The surface covered by the antibody Fv on the CATRA-Associated Small Protein domain-containing protein from Pseudonocardiaceae comprised an acidic helix, the partly hydrophobic end of another helix, and the glycine-rich loop beyond it.

Target sequence: MLEREARNDALDVLDDLLGWELPSDRWPEVSARLTALAAAVRANDSAGVTAATVQLELISPLMGPGMGKEPTVPPTDAVREQQAEIVDSLRDKPDDDHPRTG

Starting design: VH: QVQLVQSGAELKKPGSSVKVSCKASGYSFNIGLANWVKQAPGQGLEWIGRIMRVVGIPHYNQDFKDKATLTVDKSTNTAYMELSSLRSEDTAVYYCARLHQGRPTDWGQGTLVTVSS VL: DIQMTQSPSTLSASVGDRVTITCKASENIYKKLSWYQQKPGKAPKLLIYGASNLHTGVPSRFSGSGSGTDFTLTISSLQPDDFATYYCGQIYPQNSTFGQGTKVEVK

Here is the predicted structure of the unmutated complex.
Amino acid sequence: MLEREARNDALDVLDDLLGWELPSDRWPEVSARLTALAAAVRANDSAGVTAATVQLELISPLMGPGMGKEPTVPPTDAVREQQAEIVDSLRDKPDDDHPRTG
Amino acid sequence: QVQLVQSGAELKKPGSSVKVSCKASGYSFNIGLANWVKQAPGQGLEWIGRIMRVVGIPHYNQDFKDKATLTVDKSTNTAYMELSSLRSEDTAVYYCARLHQGRPTDWGQGTLVTVSS
Amino acid sequence: DIQMTQSPSTLSASVGDRVTITCKASENIYKKLSWYQQKPGKAPKLLIYGASNLHTGVPSRFSGSGSGTDFTLTISSLQPDDFATYYCGQIYPQNSTFGQGTKVEVK
Repeated sequence: MLEREARNDALDVLDDLLGWELPSDRWPEVSARLTALAAAVRANDSAGVTAATVQLELISPLMGPGMGKEPTVPPTDAVREQQAEIVDSLRDKPDDDHPRTG
Repeated sequence: QVQLVQSGAELKKPGSSVKVSCKASGYSFNIGLANWVKQAPGQGLEWIGRIMRVVGIPHYNQDFKDKATLTVDKSTNTAYMELSSLRSEDTAVYYCARLHQGRPTDWGQGTLVTVSS
Repeated sequence: DIQMTQSPSTLSASVGDRVTITCKASENIYKKLSWYQQKPGKAPKLLIYGASNLHTGVPSRFSGSGSGTDFTLTISSLQPDDFATYYCGQIYPQNSTFGQGTKVEVK
């Protein structure tokens, strides 16, 4: 079970990511951080989800050093697929408030 | 649909401080990246800073780094800006604005801060 | 810091006029430019993002163009509701800046 705050923070950053524009060579770094987030979600590891969400936000266009001066592109199709799969997985998981064991 | 509601007007004396709030209502958990903007009477727009909501790390315009402090309370979807050591040149309308997917789509109604002796 | 310079500072126009406002960035900002409308006593309102994309609900008489350093906002046929002050703005990691504004007023 994922805690509500961890789940909601991940969903917020994942939704924002669809509007990011980064240098083309940064998208593999984003993909790696999405992979870590996906693994934490599969493991129902709330602390891991929070940590991966922080790492993902730290690479955003408004945090990374030097990003404002280079040509940027929107997310690749592969990144969009990773994002969509994690979002679907998060929507299908109960949070700590889920009423049912079973 | 997101709406940004700011706290009410403030009348302050020089040397005091003020804390302006900006609450996102509606979708509650998707409040975006909060930006703060100053508009002195009859003047243009001046960016103060922004704060990343999940990490909680602010970025400041150098001109405001010793004036403004930005925070976020995720549990209430509220961004805050505190202005310290108020002087008459701090008299302005202060706006918060939400940046979402690279788009500054939502602005608060503004908070007038008046500093007079 | 990236400086944004608007021209003109003020513009007198009549209903039906074609209005053009320019914004010049001190360095290449690609298409990372937004246009805003502000009326007295009101918050700024987004018109255009990404230099040329019309924000939802904005009338089609508004259009934006440009890339790199030179950008233009055009109102194809000025309406009474369009008398306002217009700002360009850019957002970068280290700093965000606005143009000084262009007031469009009744001729």

All structures and binding outcomes were computed predictions, untested by experiment. Numbering is sequential along each chain; binder residues are marked VH or VL, and unmarked residues belong to the target.

Initially, VH Arg53 and VH Lys74 formed salt bridges with the acidic helix, while VH His100 and VH Gln101 hydrogen-bonded to Asp15. VH Leu33 and the second hypervariable loop of VH covered Glu57, Leu62 and Met63, and VL lay mainly along the target's loop.

## Design 1: VH 55 and 102, VL 93

VH Val55Ile/Gly102Lys with VL Pro93Ile was predicted to diminish binding greatly. The pose shifted: VH Ile55 lost the backbone hydrogen bond to Glu57, VH Lys102 paired with Glu21, and VL residue 93 moved from Pro61 to Gly68. New polar contacts apparently did not compensate for losing those of VH Arg53 with Asp12 and VH Gln101 with Asp15. The starting sequence remained the working design.

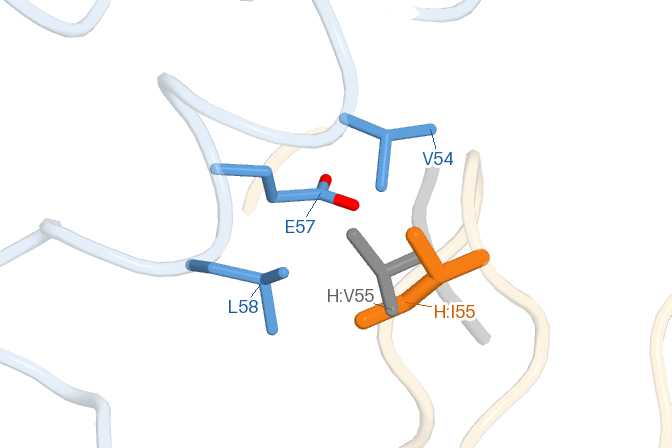
VH Val55Ile, with the old side chain in gray, the new in orange, and target Val54, Glu57 and Leu58 in blue. The close-ups each come from a single predicted structure, whose polar contacts are dashed; some don't hold up in repeat predictions, and the text doesn't count them.

## Design 2: VH 55

With VH Val55Ser alone, predicted binding was improved. Valine had packed against target Val54, Glu57 and Leu58; serine gave up that packing, kept the backbone hydrogen bond to Glu57 and added another through its side chain. A small hydroxyl donor probably suited this carboxylate better, even though VH Gln101 lost a bond to Asp15. The mutation was carried forward.

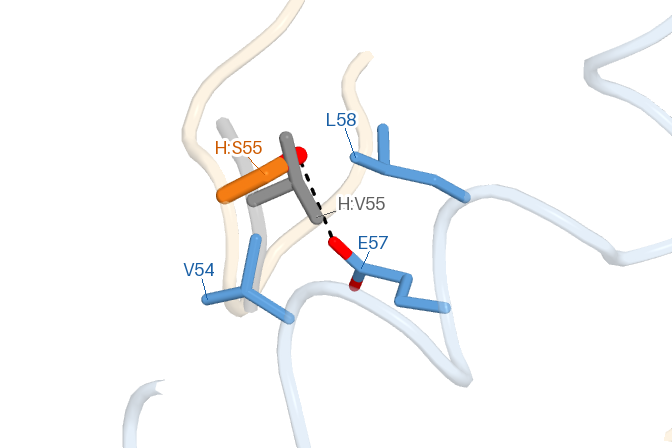
VH Val55Ser beside target Val54, Glu57 and Leu58.

## Design 3: VL 91

VL Ile91Leu left predicted binding essentially unchanged and was not kept. Both isomers only grazed Leu62, so moving the branch point presumably mattered little.

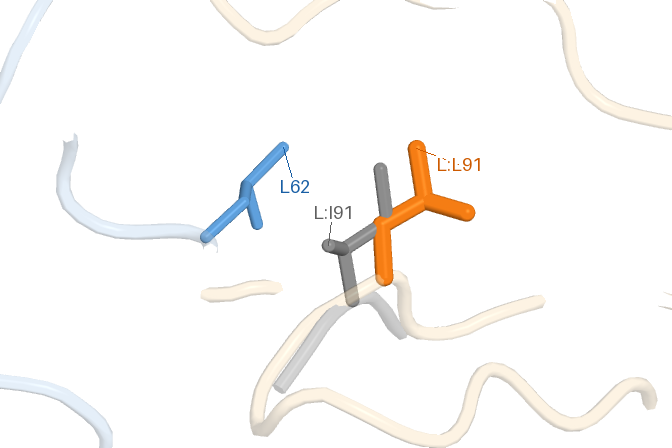
VL Ile91Leu near target Leu62.

## Design 4: VH 101, VL 30 and 94

Predicted binding was reduced by VH Gln101His with VL Tyr30His/Gln94Thr. VH His101 preserved the hydrogen bonds to Asp15 and Asp16 but lost contact with Leu18. VL His30 exchanged packing against Glu70 for a bond to the Lys69 backbone, and VL Thr94 lost Pro65. The lost packing may have outweighed gains elsewhere, including a salt bridge from VL Glu27 to Lys69. The working design stood.

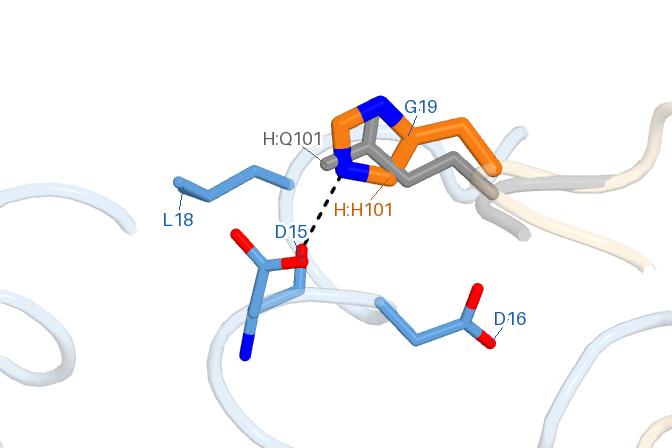
VH Gln101His with target Asp15, Asp16, Leu18 and Gly19.

## Design 5: VH 30 and 102, VL 30

VH Asn30Ser/Gly102Met with VL Tyr30Asn was predicted to boost binding. Where glycine had scarcely reached Asp16, VH Met102 lay against Trp20, Pro61 and Leu62. VL Asn30 hydrogen-bonded to the Glu70 backbone, VH Ser30 brushed Asp12, and VL Glu27 paired with Lys69. Covering a hydrophobic patch with flexible methionine was a plausible cause, although no mutation was tested alone. All three entered the working design.

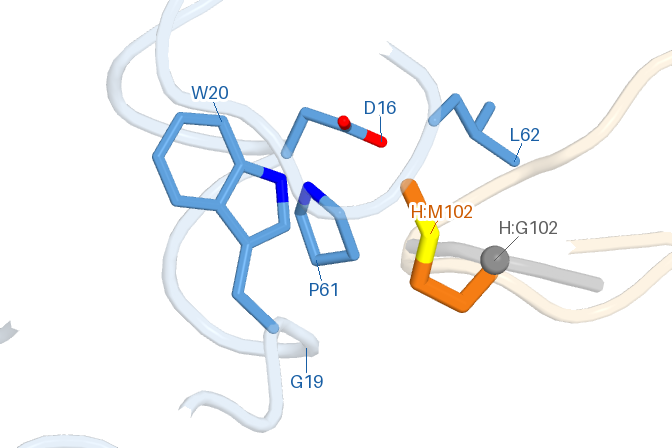
VH Gly102Met with target Asp16, Trp20, Pro61 and Leu62.

## Design 6: VH 33, 55 and 101

VH Leu33Lys/Ser55Asp/Gln101Leu sharply reduced predicted binding and was discarded. No reliable pose emerged, so explanations rested on the earlier contacts. Lysine would bring charge against Leu62, aspartate would face the like-charged Glu57, and leucine could not reproduce glutamine's side-chain bond to the Asp15 backbone.

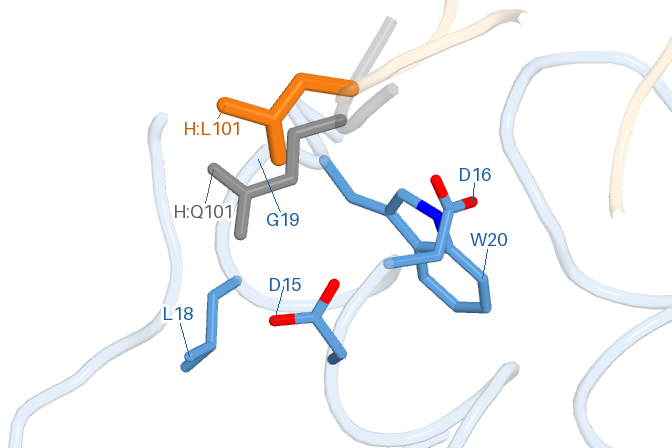
VH Gln101Leu, overlaid on the earlier pose, with target Asp15, Asp16, Leu18 and Gly19.

## Design 7: VH 33

The single mutation VH Leu33Val improved predicted binding and was retained. Both residues packed against Leu62, so the contacts did not explain the gain. The shorter hydrophobic side chain may simply have fitted more easily.

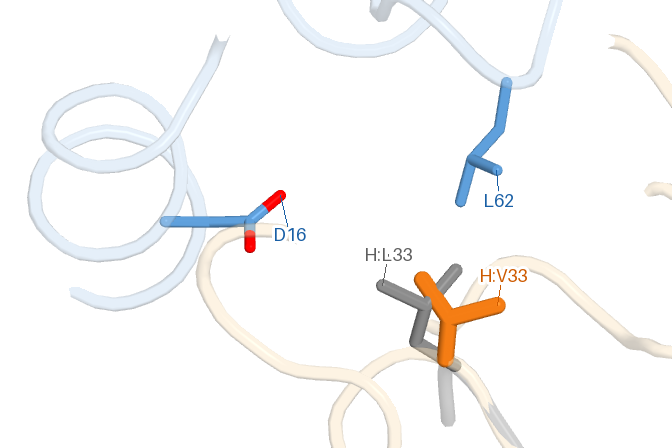
VH Leu33Val with target Asp16 and Leu62.

## Design 8: VH 32 and 52, VL 93

After VH Gly32Leu/Met52Tyr with VL Pro93Ser, predicted binding was about the same. VH Leu32 reached Asp12, Val13 and Asp16, where glycine had made no stable contact, while VL Ser93 left Gly66 to skim Leu62. However, VH residues 33, 52 and 99 all ceased packing against Leu62. Gains and losses may have cancelled, and the mutations were not adopted.

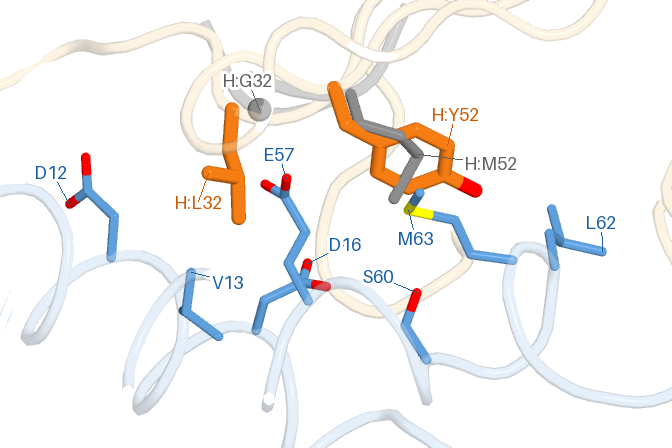
VH Gly32Leu/Met52Tyr with target Asp12, Val13, Asp16, Glu57, Leu62 and Met63.

## Design 9: VH 53 and 55, VL 91

A large reduction in predicted binding followed VH Arg53Met/Ser55Gly with VL Ile91Val, and the set was dropped. The complex could not be modelled with confidence. Methionine lacked the charge that had paired VH Arg53 with Asp9 and Asp12, and glycine lacked the hydroxyl that had bonded to Glu57. These seemed likelier causes than shortening the peripheral VL residue.

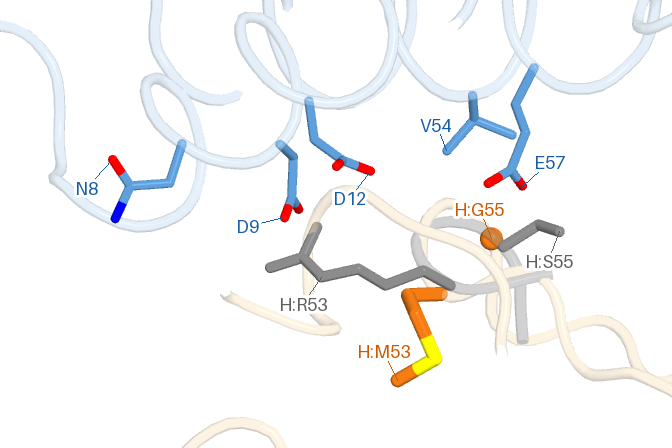
VH Arg53Met/Ser55Gly, placed on the earlier pose, with target Asp9, Asp12 and Glu57.

## Design 10: VL 91

VL Ile91Trp made no appreciable difference to predicted binding. Even the large indole ring made only marginal contact with Leu62, suggesting that this position contributed little. The working design kept isoleucine.

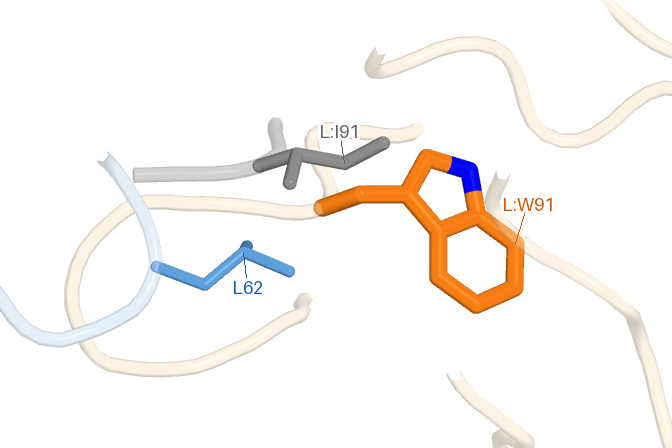
VL Ile91Trp near target Leu62.

## Design 11: VH 30 and 55, VL 28

VH Ser30Val/Ser55Arg with VL Asn28Leu was predicted to diminish binding. VH Ser30 had hydrogen-bonded to Asp12 in the working design, whereas valine merely rested against it. VH Arg55 packed against target Val54 and Leu58 but kept only the backbone bond to Glu57, and VL Leu28 lost Lys69. The salt bridge from VH Arg53 to Asp12 also disappeared. A thinner polar network was the probable cost, and nothing was carried forward.

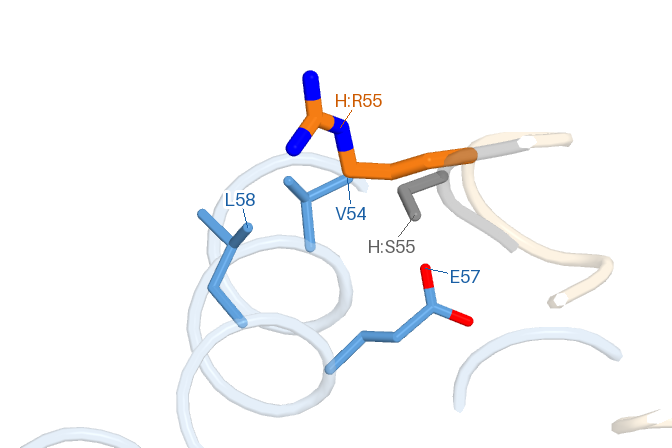
VH Ser55Arg beside target Val54, Glu57 and Leu58.

## Design 12: VH 52

On its own, VH Met52Tyr reduced predicted binding and was not retained. Tyrosine met Glu57, Leu62 and Met63 as methionine had, but VH Leu99 lost its packing against Leu62, as in design 8. The rigid ring may have disturbed neighbouring side chains, a cost perhaps offset in that earlier design by the accompanying mutations.

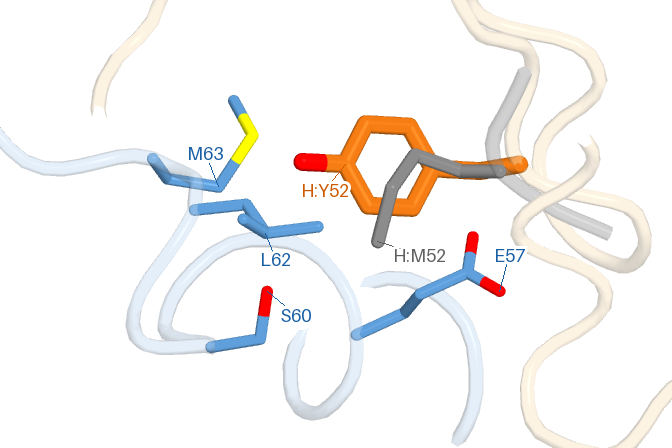
VH Met52Tyr with target Glu57, Ser60, Leu62 and Met63.

## Design 13: VH 53 and 54, VL 94

Predicted binding fell steeply with VH Arg53His/Val54Tyr and VL Gln94Leu, leaving the working design in place. No dependable pose was obtained. Mostly neutral histidine would be a poor partner for Asp9 and Asp12, and tyrosine might not fit where VH Val54 had sat among Asp9, Val13, Thr53 and Glu57. VL Gln94 had made only glancing contacts.

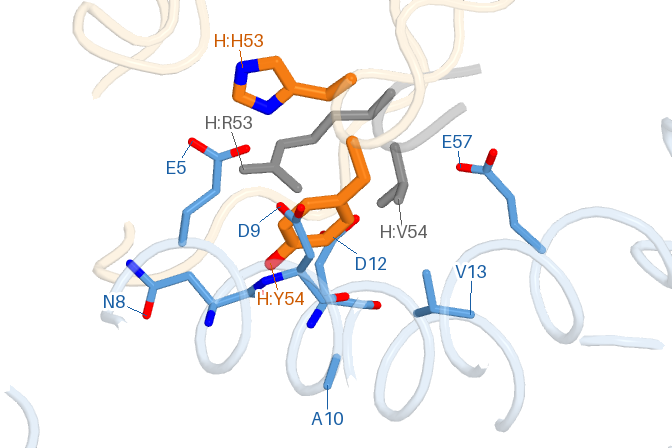
VH Arg53His/Val54Tyr, superimposed on the earlier pose, with target Asp9, Asp12, Val13 and Glu57.

## Design 14: VH 55 and 57, VL 32

VH Ser55Ile/Ile57Pro with VL Lys32Glu was predicted to diminish binding severely and was set aside. The binder's placement was uncertain. Isoleucine removed the hydroxyl directed at Glu57, and proline may have distorted the loop where VH Ile57 had covered Met63. The charge reversal affected a VL residue that had only lightly touched Thr72.

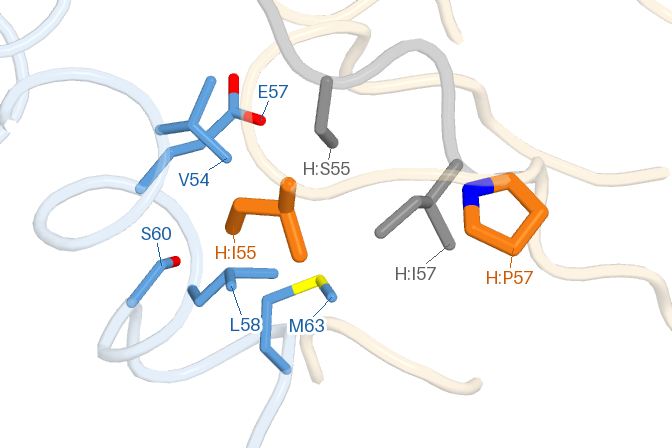
VH Ser55Ile/Ile57Pro, overlaid on the earlier pose, with target Val54, Glu57, Leu58 and Met63.

## Design 15: VH 33 and 55, VL 91

With VH Val33Phe/Ser55Arg and VL Ile91Tyr, predicted binding was greatly reduced. VH Phe33 reached Met63 as well as Leu62, and VL Tyr91 stayed marginal, but VH Arg55 lost all hydrogen bonding to Glu57. VH Ser30 and VH Arg53 lost their bonds to Asp12, and VH Met52 left Leu62. The added bulk may have displaced these residues, and none of the mutations was kept.

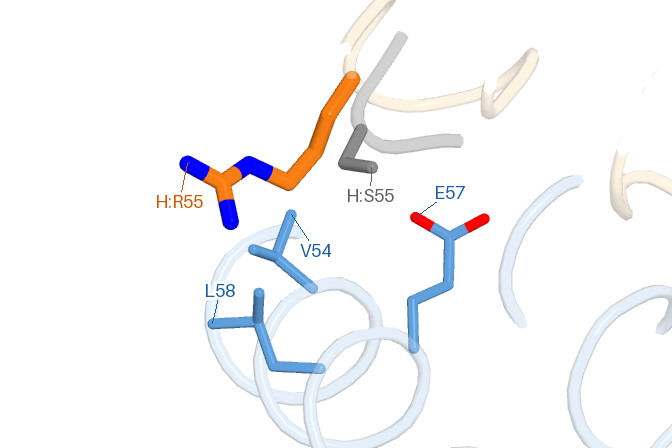
VH Ser55Arg with target Val54, Glu57 and Leu58.

## The final design and the target's preferences

Design 7 was the best overall, combining VH Asn30Ser/Leu33Val/Val55Ser/Gly102Met with VL Tyr30Asn. Its interface was modelled confidently, and its predicted binding was greatly improved over the start.

Final design: VH: QVQLVQSGAELKKPGSSVKVSCKASGYSFSIGVANWVKQAPGQGLEWIGRIMRVSGIPHYNQDFKDKATLTVDKSTNTAYMELSSLRSEDTAVYYCARLHQMRPTDWGQGTLVTVSS VL: DIQMTQSPSTLSASVGDRVTITCKASENINKKLSWYQQKPGKAPKLLIYGASNLHTGVPSRFSGSGSGTDFTLTISSLQPDDFATYYCGQIYPQNSTFGQGTKVEVK

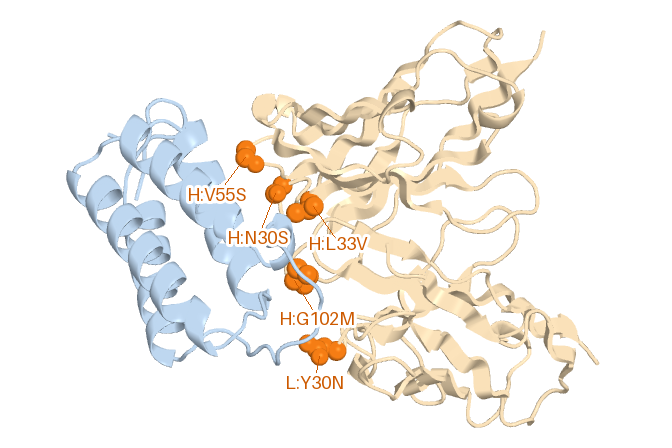
The final complex, with the target in pale blue, the binder in pale orange, and side chains that differ from the start as orange spheres.

Along the acidic helix, the predictions favoured designs with positive charge at VH 53 and 74 and hydrogen-bonding side chains at VH 30, 100 and 101, although none of these positions was varied alone. At Glu57, they favoured the small hydroxyl of VH Ser55 beside compact VH Val54. Around Trp20, Pro61, Leu62 and Met63, the preferred cover was hydrophobic and non-aromatic: valine at VH 33, isoleucine at VH 57 and flexible methionines at VH 52 and 102. VL Asn30 supplied a polar partner for the target loop's backbone, whereas VL 91 tolerated hydrophobic residues of quite different sizes.

The predictions argued against tyrosine alone at VH 52, and against combinations that removed the charge at VH 53, replaced the hydroxyl at VH 55, or put bulk or charge at VH 33.